# A helical minibinder against Vibrio MutT

The starting design is a 64-residue minibinder with two helices, and it has no well-defined position on its target, the Vibrio protein annotated as DNA mismatch repair protein MutT. All structures and binding changes described here are computational predictions, not experimental observations.

Target sequence: MKHLSMAVVRKNGKVLVKQRYNQAKDRVFEFPGGAVKEYESATDAAARELFDETKIERVKHSATFSAVNDLGGRTYYAIFNADDQHEAHIEDVEQQHIFQWLTPNEIPLEAFYQADVDFIKRHLLQE

Starting binder sequence: DERIIKMLAELYEFLEDVLDEIEEDRDGATSPEDVRSYDRMLAGTQAVADSVMRAIKAIPEASQ

Predicted starting complex, target first:
């Protein structure tokens, strides 16, 4: 089974989203995240991936939600609260990833990773 | 300590079953108040599941 965990980082009414380009060169938006390792909590996996991708750490965990995914497992969404001291340090290591702080209403759902759109509607827009 | 790891893994599997049941009830809910209540239950149950997995990882045999 394949479990995924996403970091949903909130700051000042905005959430952190990653913009990249797929193989067809379309813009896609997603949360930072990745696979959950064996014997790793889903929330810790999200925090680990967040640090690996952005160097953000020591954010305060609020709640973790999940839903069944198409890979035979669950996709987890760990919600973290950040303050003004937390900034995504974008290193041009991969040259294809841009991190942005967007209000939930600014999130381009049509370009967002499809499986995560339900989470955004349910937990970020219904807020 | 393999016995303790096995017990915690069985507990984790049970918590996953509980999450599945709450998710099914949430998917059938029609009022926003009920949906929020199920979401609180999901978040609380997930917090316990996270703690169980952290306990497993703290046991040296599991982290090897």
């Amino acid at each position: 089974m394949k479990h995924l965990s996403m970091a949903v980082v909130r700051k000042n009414g905005k959430v952190l989203v990653k913009q990249r380009y797929n193989q067809a060169k379309d813009r896609v938006f997603e949360f930072p995240g990745g696979a959950v390792k064996e014997y790793e909590s889903a929330t810790d996996a999200a925090a680990r991936e967040l640090f690996d991708e952005t160097k953000i750490e020591r954010v305060k965990h609020s709640a973790t939600f999940s839903a069944v995914n198409d890979l035979g497992g669950r996709t987890y969404y760990a919600i973290f609260n950040a303050d003004d001291q937390h900034e995504a340090h974008i290193e041009d290591v991969e040259q294809q990833h841009i991190f942005q702080w967007l209000t939930p209403n600014e999130i381009p759902l049509e370009a967002f990773y499809q499986a995560d759109v339900d989470f955004i509607k349910r937990h970020l827009l219904q807020e | 300590d393999e016995r303790i790891i096995k017990m915690l893994a069985e507990l984790y599997e049970f918590l996953e079953d509980v999450l599945d049941e709450i998710e099914e009830d949430r998917d059938g809910a029609t009022s926003p108040e009920d949906v929020r209540s199920y979401d609180r239950m999901l978040a609380g149950t997930q917090a316990v599941a996270d703690s169980v997995m952290r306990a497993i990882k703290a046991i040296p045999e599991a982290s090897q």

Each step makes one mutation in the template, meaning the best design up to that point.

Step 1. Carrying E16D, the binder is predicted to bind more weakly than the starting design. The mutation keeps the negative charge at this position in helix 1 but shortens the side chain by one carbon. Neither version can be placed reliably on the target, so contacts cannot explain the loss. The starting design remains the template.

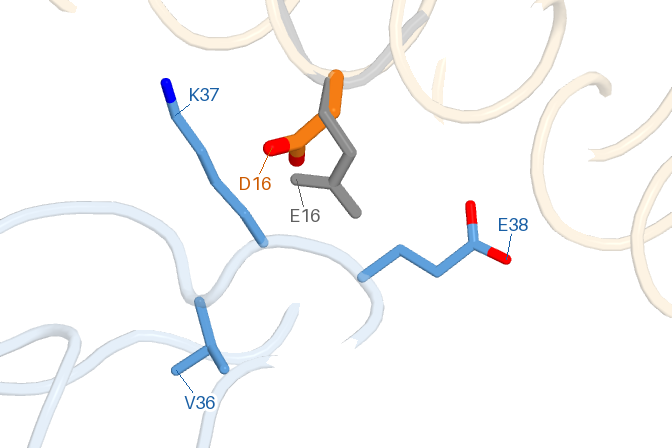
E16D, with the old binder laid onto the new pose, showing the old side chain in gray, the new one in orange and target Val36, Lys37 and Glu38 in blue. Throughout, dashed lines are the polar contacts of just the one model drawn; a bond that most other predictions lack is treated as absent in the text.

Step 2. In this binder, V35E greatly boosts predicted binding. With valine at this helix 2 position the binder has no settled placement; with glutamate it takes up a defined one, in which Glu35 just reaches target Arg122. A carboxylate suits the positive charge of arginine and may help orient the binder, although so light a contact hardly explains the whole gain. The V35E design becomes the template.

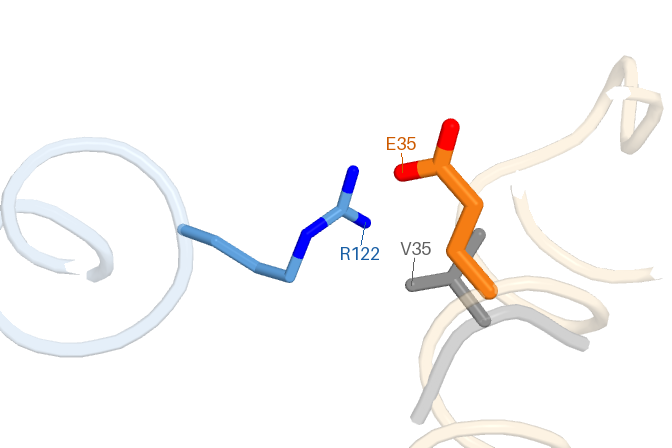
V35E beside target Arg122.

Step 3. The I59L form of the binder is expected to grip the target about as tightly as the template. Neither isoleucine nor leucine keeps up a contact with the target from this spot late in helix 2. The two are hydrophobic and equal in size, so the swap probably changes little that the target encounters. The template keeps Ile59.

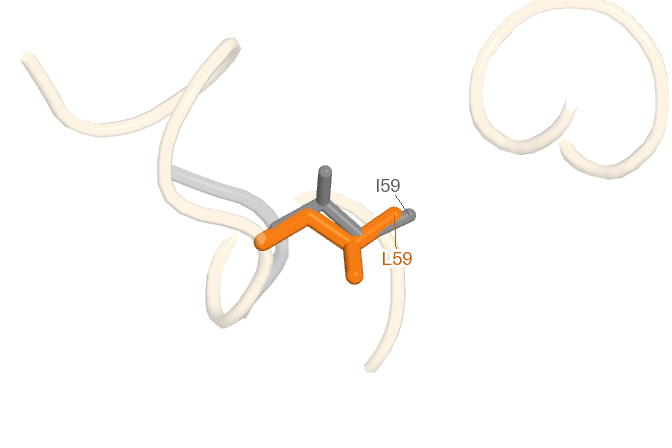
I59L, with no target residue near enough to draw.

Step 4. There is reason to expect that R54M makes binding to the target much weaker. Arg54, in binder helix 2, forms a salt bridge with target Asp44, and with methionine there the binder loses its defined placement. Methionine is long but nonpolar, which suggests that this polar patch of the target needs a partner able to form hydrogen bonds. The mutation is dropped.

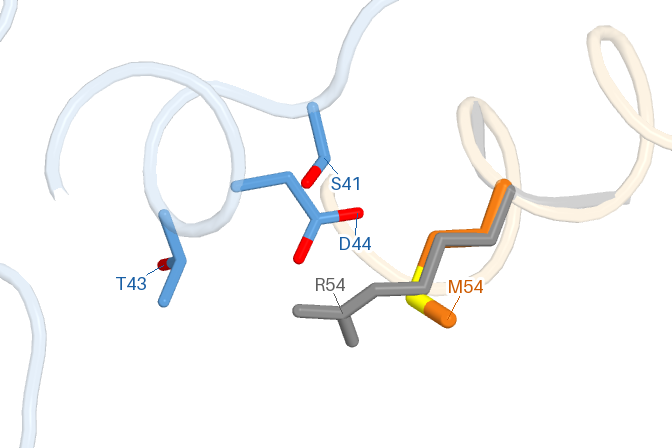
R54M laid onto the earlier design's pose, with target Ser41, Thr43 and Asp44.

Step 5. The predicted affinity conferred by K57R trails that of the template by a wide margin. Lys57, in binder helix 2, only grazes target Tyr39, yet the arginine variant cannot be positioned with any certainty. The positive charge is retained and the original contact is slight, so the contacts do not account for the loss. Lys57 stays.

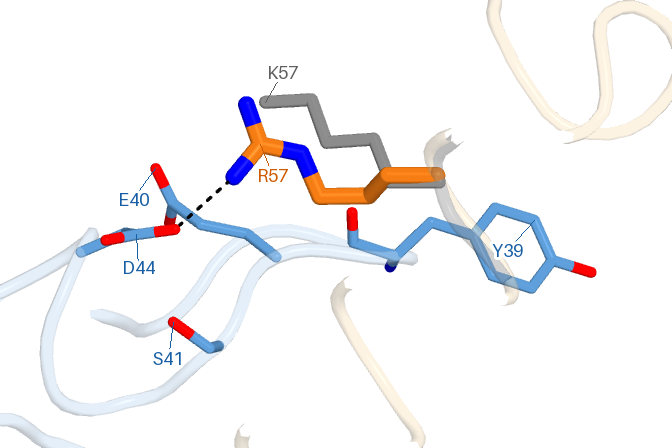
K57R with target Tyr39, Glu40, Ser41 and Asp44.

Step 6. Carrying L19F, the binder is predicted to bind far more weakly than the template. Leu19, in binder helix 1, rests against target Arg74, whereas the phenylalanine variant finds no dependable position. Both side chains are hydrophobic, so shape is the likelier problem: a larger, rigid ring may not fit the space that leucine fills. The template keeps Leu19.

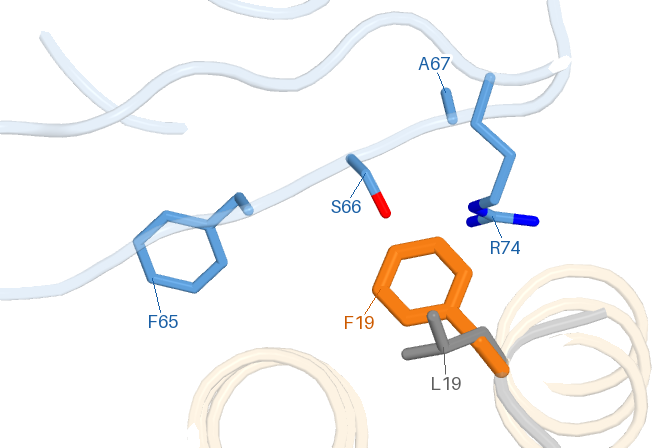
L19F laid onto the earlier design's pose, with target Phe65, Ser66, Ala67 and Arg74.

Step 7. In this binder, R26Q sharply reduces computed binding. Arg26, in binder helix 1, lies against target Arg122, bringing like charges close together. Glutamine removes that repulsion, yet the binder's placement becomes uncertain. Arginines can stack their flat guanidinium groups despite their charge, and such packing may be what the shorter glutamine fails to supply. Arg26 is retained.

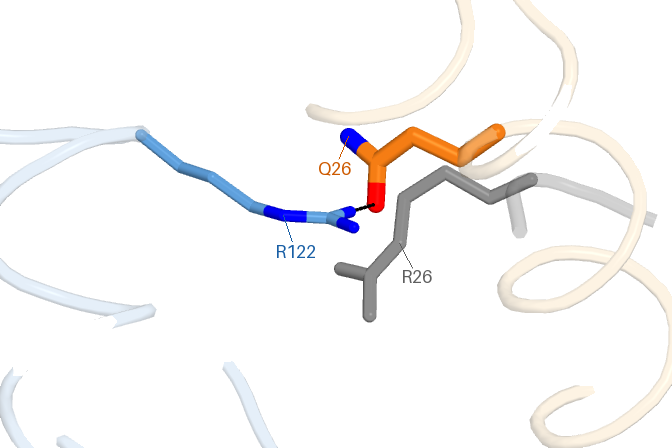
R26Q beside target Arg122.

Step 8. The D50Y form of the binder is modelled as gripping the target much less tightly. Asp50, in binder helix 2, sits against target Ser41 and hydrogen bonds to target Thr43. With tyrosine, no reliable arrangement of the complex emerges. A short carboxylate suits these small hydroxyl-bearing residues, while a bulky ring probably crowds them and breaks the hydrogen bond. The mutation is not kept.

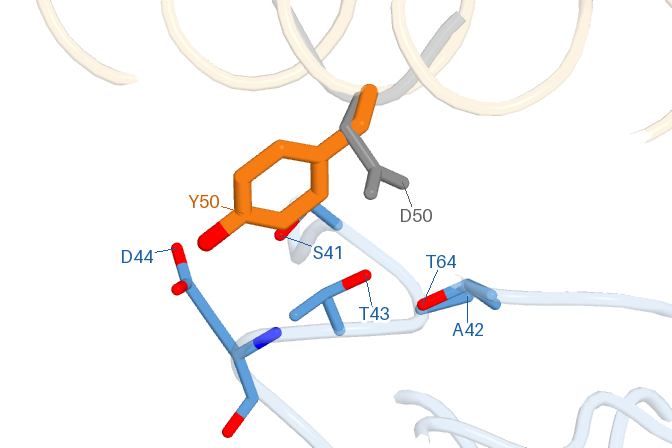
D50Y laid onto the earlier design's pose, with target Ser41, Ala42, Thr43, Asp44 and Thr64.

Step 9. There is reason to expect that Q46T makes binding to the target stronger. At this helix 2 position, glutamine and threonine both lie against target Thr64 and Tyr76. The difference appears one turn along the helix, where binder Asp50 gains a hydrogen bond to the backbone of target Ala42. The more compact threonine may let the helix settle closer while preserving the packing. Q46T joins V35E in the template.

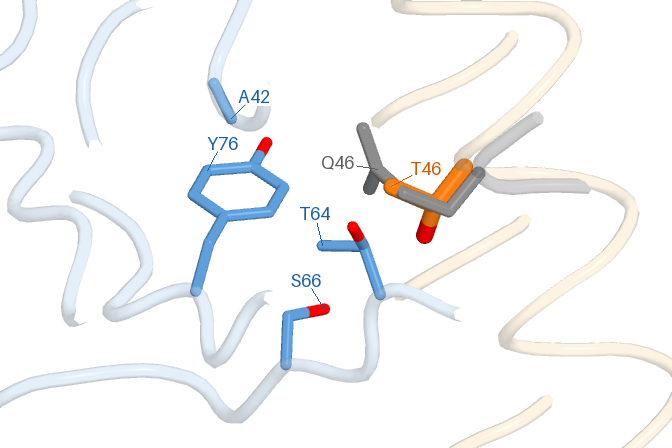
Q46T with target Ala42, Thr64, Ser66 and Tyr76.

Step 10. The predicted affinity conferred by K57R, now made on the Q46T template, roughly equals that of the template. Binder Lys57 brushes target Tyr39, and arginine brushes both Tyr39 and the neighbouring Glu40. Elsewhere, a salt bridge that binder Glu35 makes with target Arg122 in this template is lost. The contrast with step 5 suggests that the interface has become harder to upset. The mutation is not carried forward.

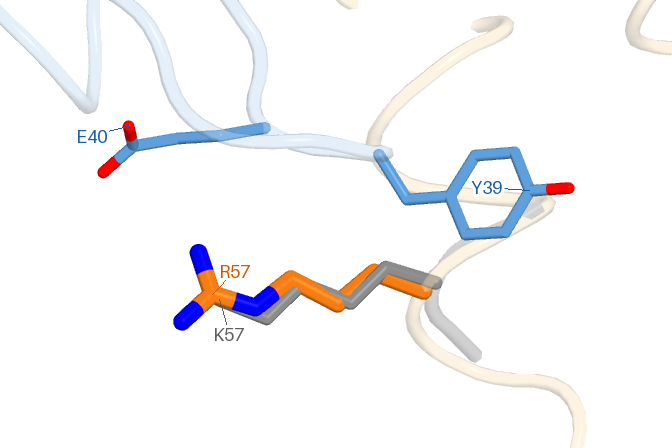
K57R with target Tyr39 and Glu40.

Step 11. Carrying S37A, the binder is predicted to bind much as the template does. Neither serine nor alanine at this helix 2 position has a lasting contact with the target, so the hydroxyl appears dispensable. Binder Asp50 picks up a hydrogen bond to the backbone of target Thr43, but this brings no clear benefit. The template keeps Ser37.

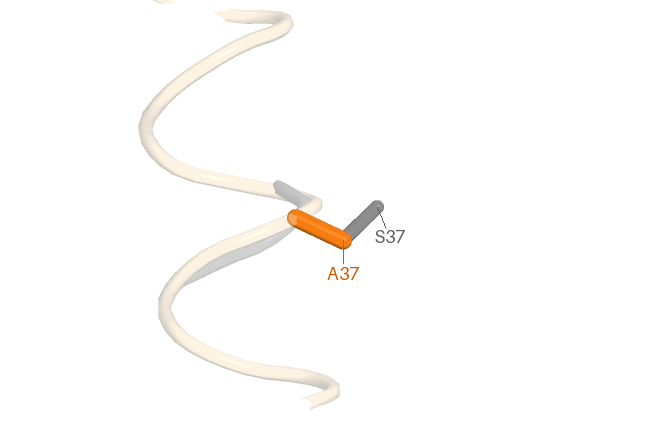
S37A, with no target residue close enough to show.

Step 12. In this binder, P60V boosts modelled binding. Pro60, near the end of binder helix 2, makes no consistent contact with the target. Valine rests on target Tyr39, and binder Lys57 now lies firmly against that residue too. The gain plausibly comes from covering more of the aromatic ring with nonpolar surface, and replacing proline may also steady the end of the helix. P60V enters the template alongside V35E and Q46T.

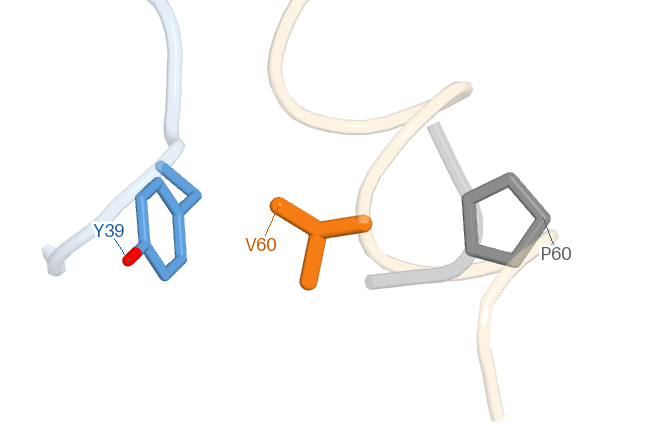
P60V beside target Tyr39.

Step 13. The M53W form of the binder is expected to grip the target far less tightly. Met53, in binder helix 2, lies along the target loop formed by Tyr39, Glu40 and Ser41. With tryptophan, the binder no longer has a well-defined seat. Flexible methionine can follow the contour of a loop, whereas the broad, rigid indole probably pushes the surfaces apart. Met53 stays.

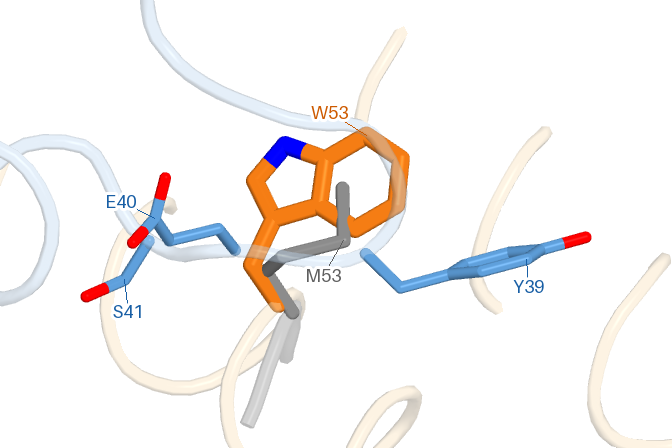
M53W with target Tyr39, Glu40 and Ser41.

Step 14. There is reason to expect that E16Y makes binding neither appreciably stronger nor weaker. Glu16, in binder helix 1, hydrogen bonds to target Tyr76; tyrosine instead lies against target Thr64, Arg74 and Tyr76, and the binder shifts. Binder Tyr12 now meets target Ser41 and hydrogen bonds to the backbone of target Ala42, while binder Asp17 forms a salt bridge with target Arg74. In exchange, binder Leu19 leaves that arginine, and binder Glu23 loses its contact with target Ala67 and its hydrogen bond to the backbone of target Val68. Gains and losses seem to cancel, and the template keeps Glu16.

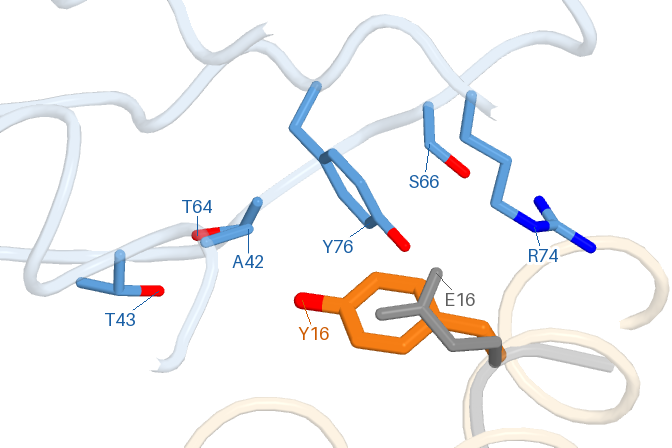
E16Y, with the old binder laid onto the new pose, among target Ala42, Thr43, Thr64, Ser66, Arg74 and Tyr76.

Step 15. The computed affinity conferred by K57R, this time with Val60 in place, about matches that of the template. Lysine and arginine both rest against target Tyr39. Each offers the ring a long aliphatic stem and a positive tip, which probably makes them interchangeable in this setting. The template is unchanged.

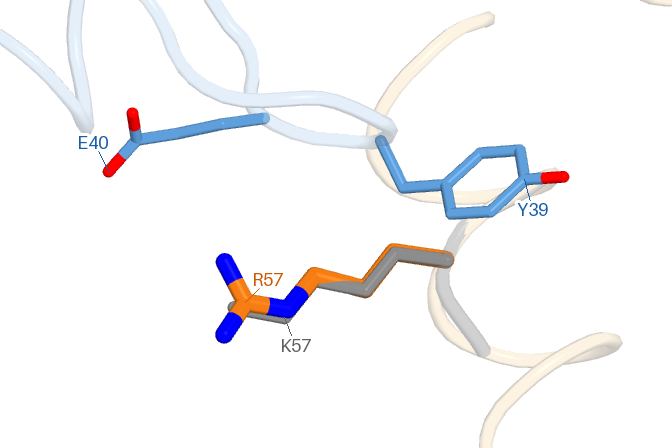
K57R next to target Tyr39 and Glu40.

Step 16. Carrying D25A, the binder is expected to bind about as well as the template. This helix 1 position has no persistent contact with the target as either aspartate or alanine. Alanine generally favors helices, but neither that nor the loss of a negative charge seems to matter here. Asp25 is retained.

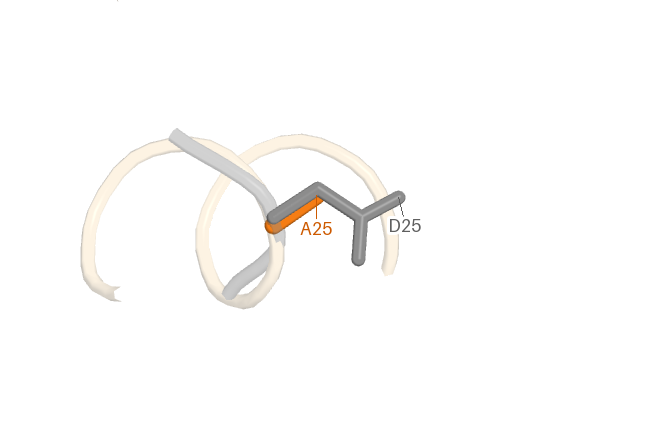
D25A, with no target residue within drawing range.

Step 17. In this binder, Y12H leaves predicted binding essentially unaltered. Tyr12, in binder helix 1, only skims target Tyr76, and the smaller histidine keeps no regular contact with the target. That marginal touch apparently contributes little when the binder sits as it does in the template. The mutation is not adopted.

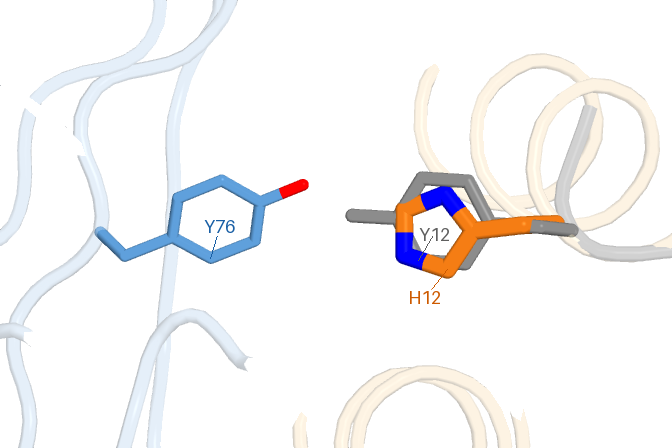
Y12H beside target Tyr76.

Step 18. The R54N form of the binder is predicted to grip the target about as tightly as the template. The salt bridge from binder Arg54 to target Asp44 gives way to a hydrogen bond from asparagine to target Ser41. Set beside R54M, this suggests that a polar contact matters more here than a positive charge, although methionine was tried on an earlier and possibly more fragile template. Arg54 stays.

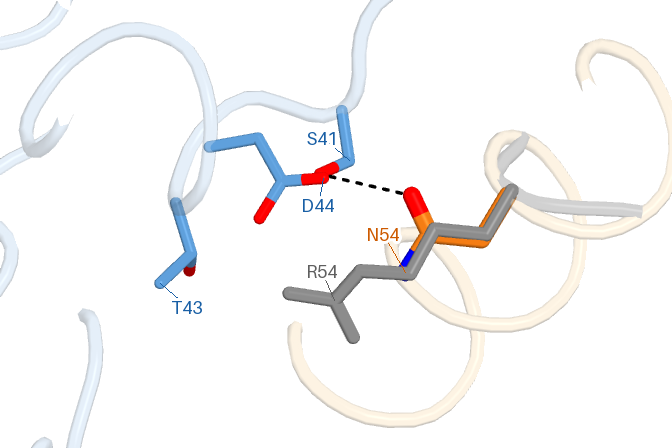
R54N with target Ser41, Thr43 and Asp44.

The best design overall is the template from step 12, which carries V35E, Q46T and P60V. It is predicted to bind far better than the starting design, and its interface is modelled with confidence.

Final binder sequence: DERIIKMLAELYEFLEDVLDEIEEDRDGATSPEDERSYDRMLAGTTAVADSVMRAIKAIVEASQ

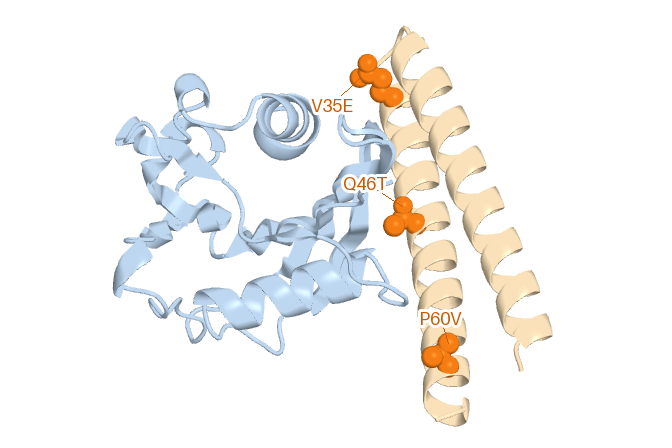
The whole final complex, with the target in pale blue, the binder in pale orange and the side chains changed by V35E, Q46T and P60V as orange spheres.

The predictions favor a binder whose helix 2 follows the target from Tyr39 to Asp44. Binder Met53, Ile56, Lys57 and Val60 gather around target Tyr39, which seems to suit aliphatic surface: a flexible chain at 53, a long stem at 57 and a small hydrophobic residue at 60. The rest of that stretch calls for polar partners. Binder Asp50 hydrogen bonds to target Thr43 and to the backbone at Ala42 and Thr43, while binder position 54 can pair either arginine with target Asp44 or asparagine with target Ser41.

Over the target's strands, the predictions favor a compact threonine at binder position 46 against target Thr64 and Tyr76. Binder Asp39 and Ala43 lie on target Phe65, though neither is varied here. From helix 1, Leu19 rests on target Arg74, binder Asp20 and Glu23 form salt bridges with the same arginine, and binder Glu16 reaches target Tyr76. Near target Arg122, the binder does best with arginine at 26 and glutamate at 35. The latter brings the large predicted gain, even though it is not among the final design's firm contacts.

The changes to avoid, by these predictions, are aromatic rings at binder positions 19, 50 and 53, methionine at 54 and glutamine at 26. Position 16 tolerates tyrosine with a shift of the binder, while aspartate there is unfavorable in the starting design. The mutations tried at 12, 25, 37 and 59 make little difference. As K57R shows, a mutation that is costly on one template can be neutral on another, so each preference is firmest for the design in which it is found.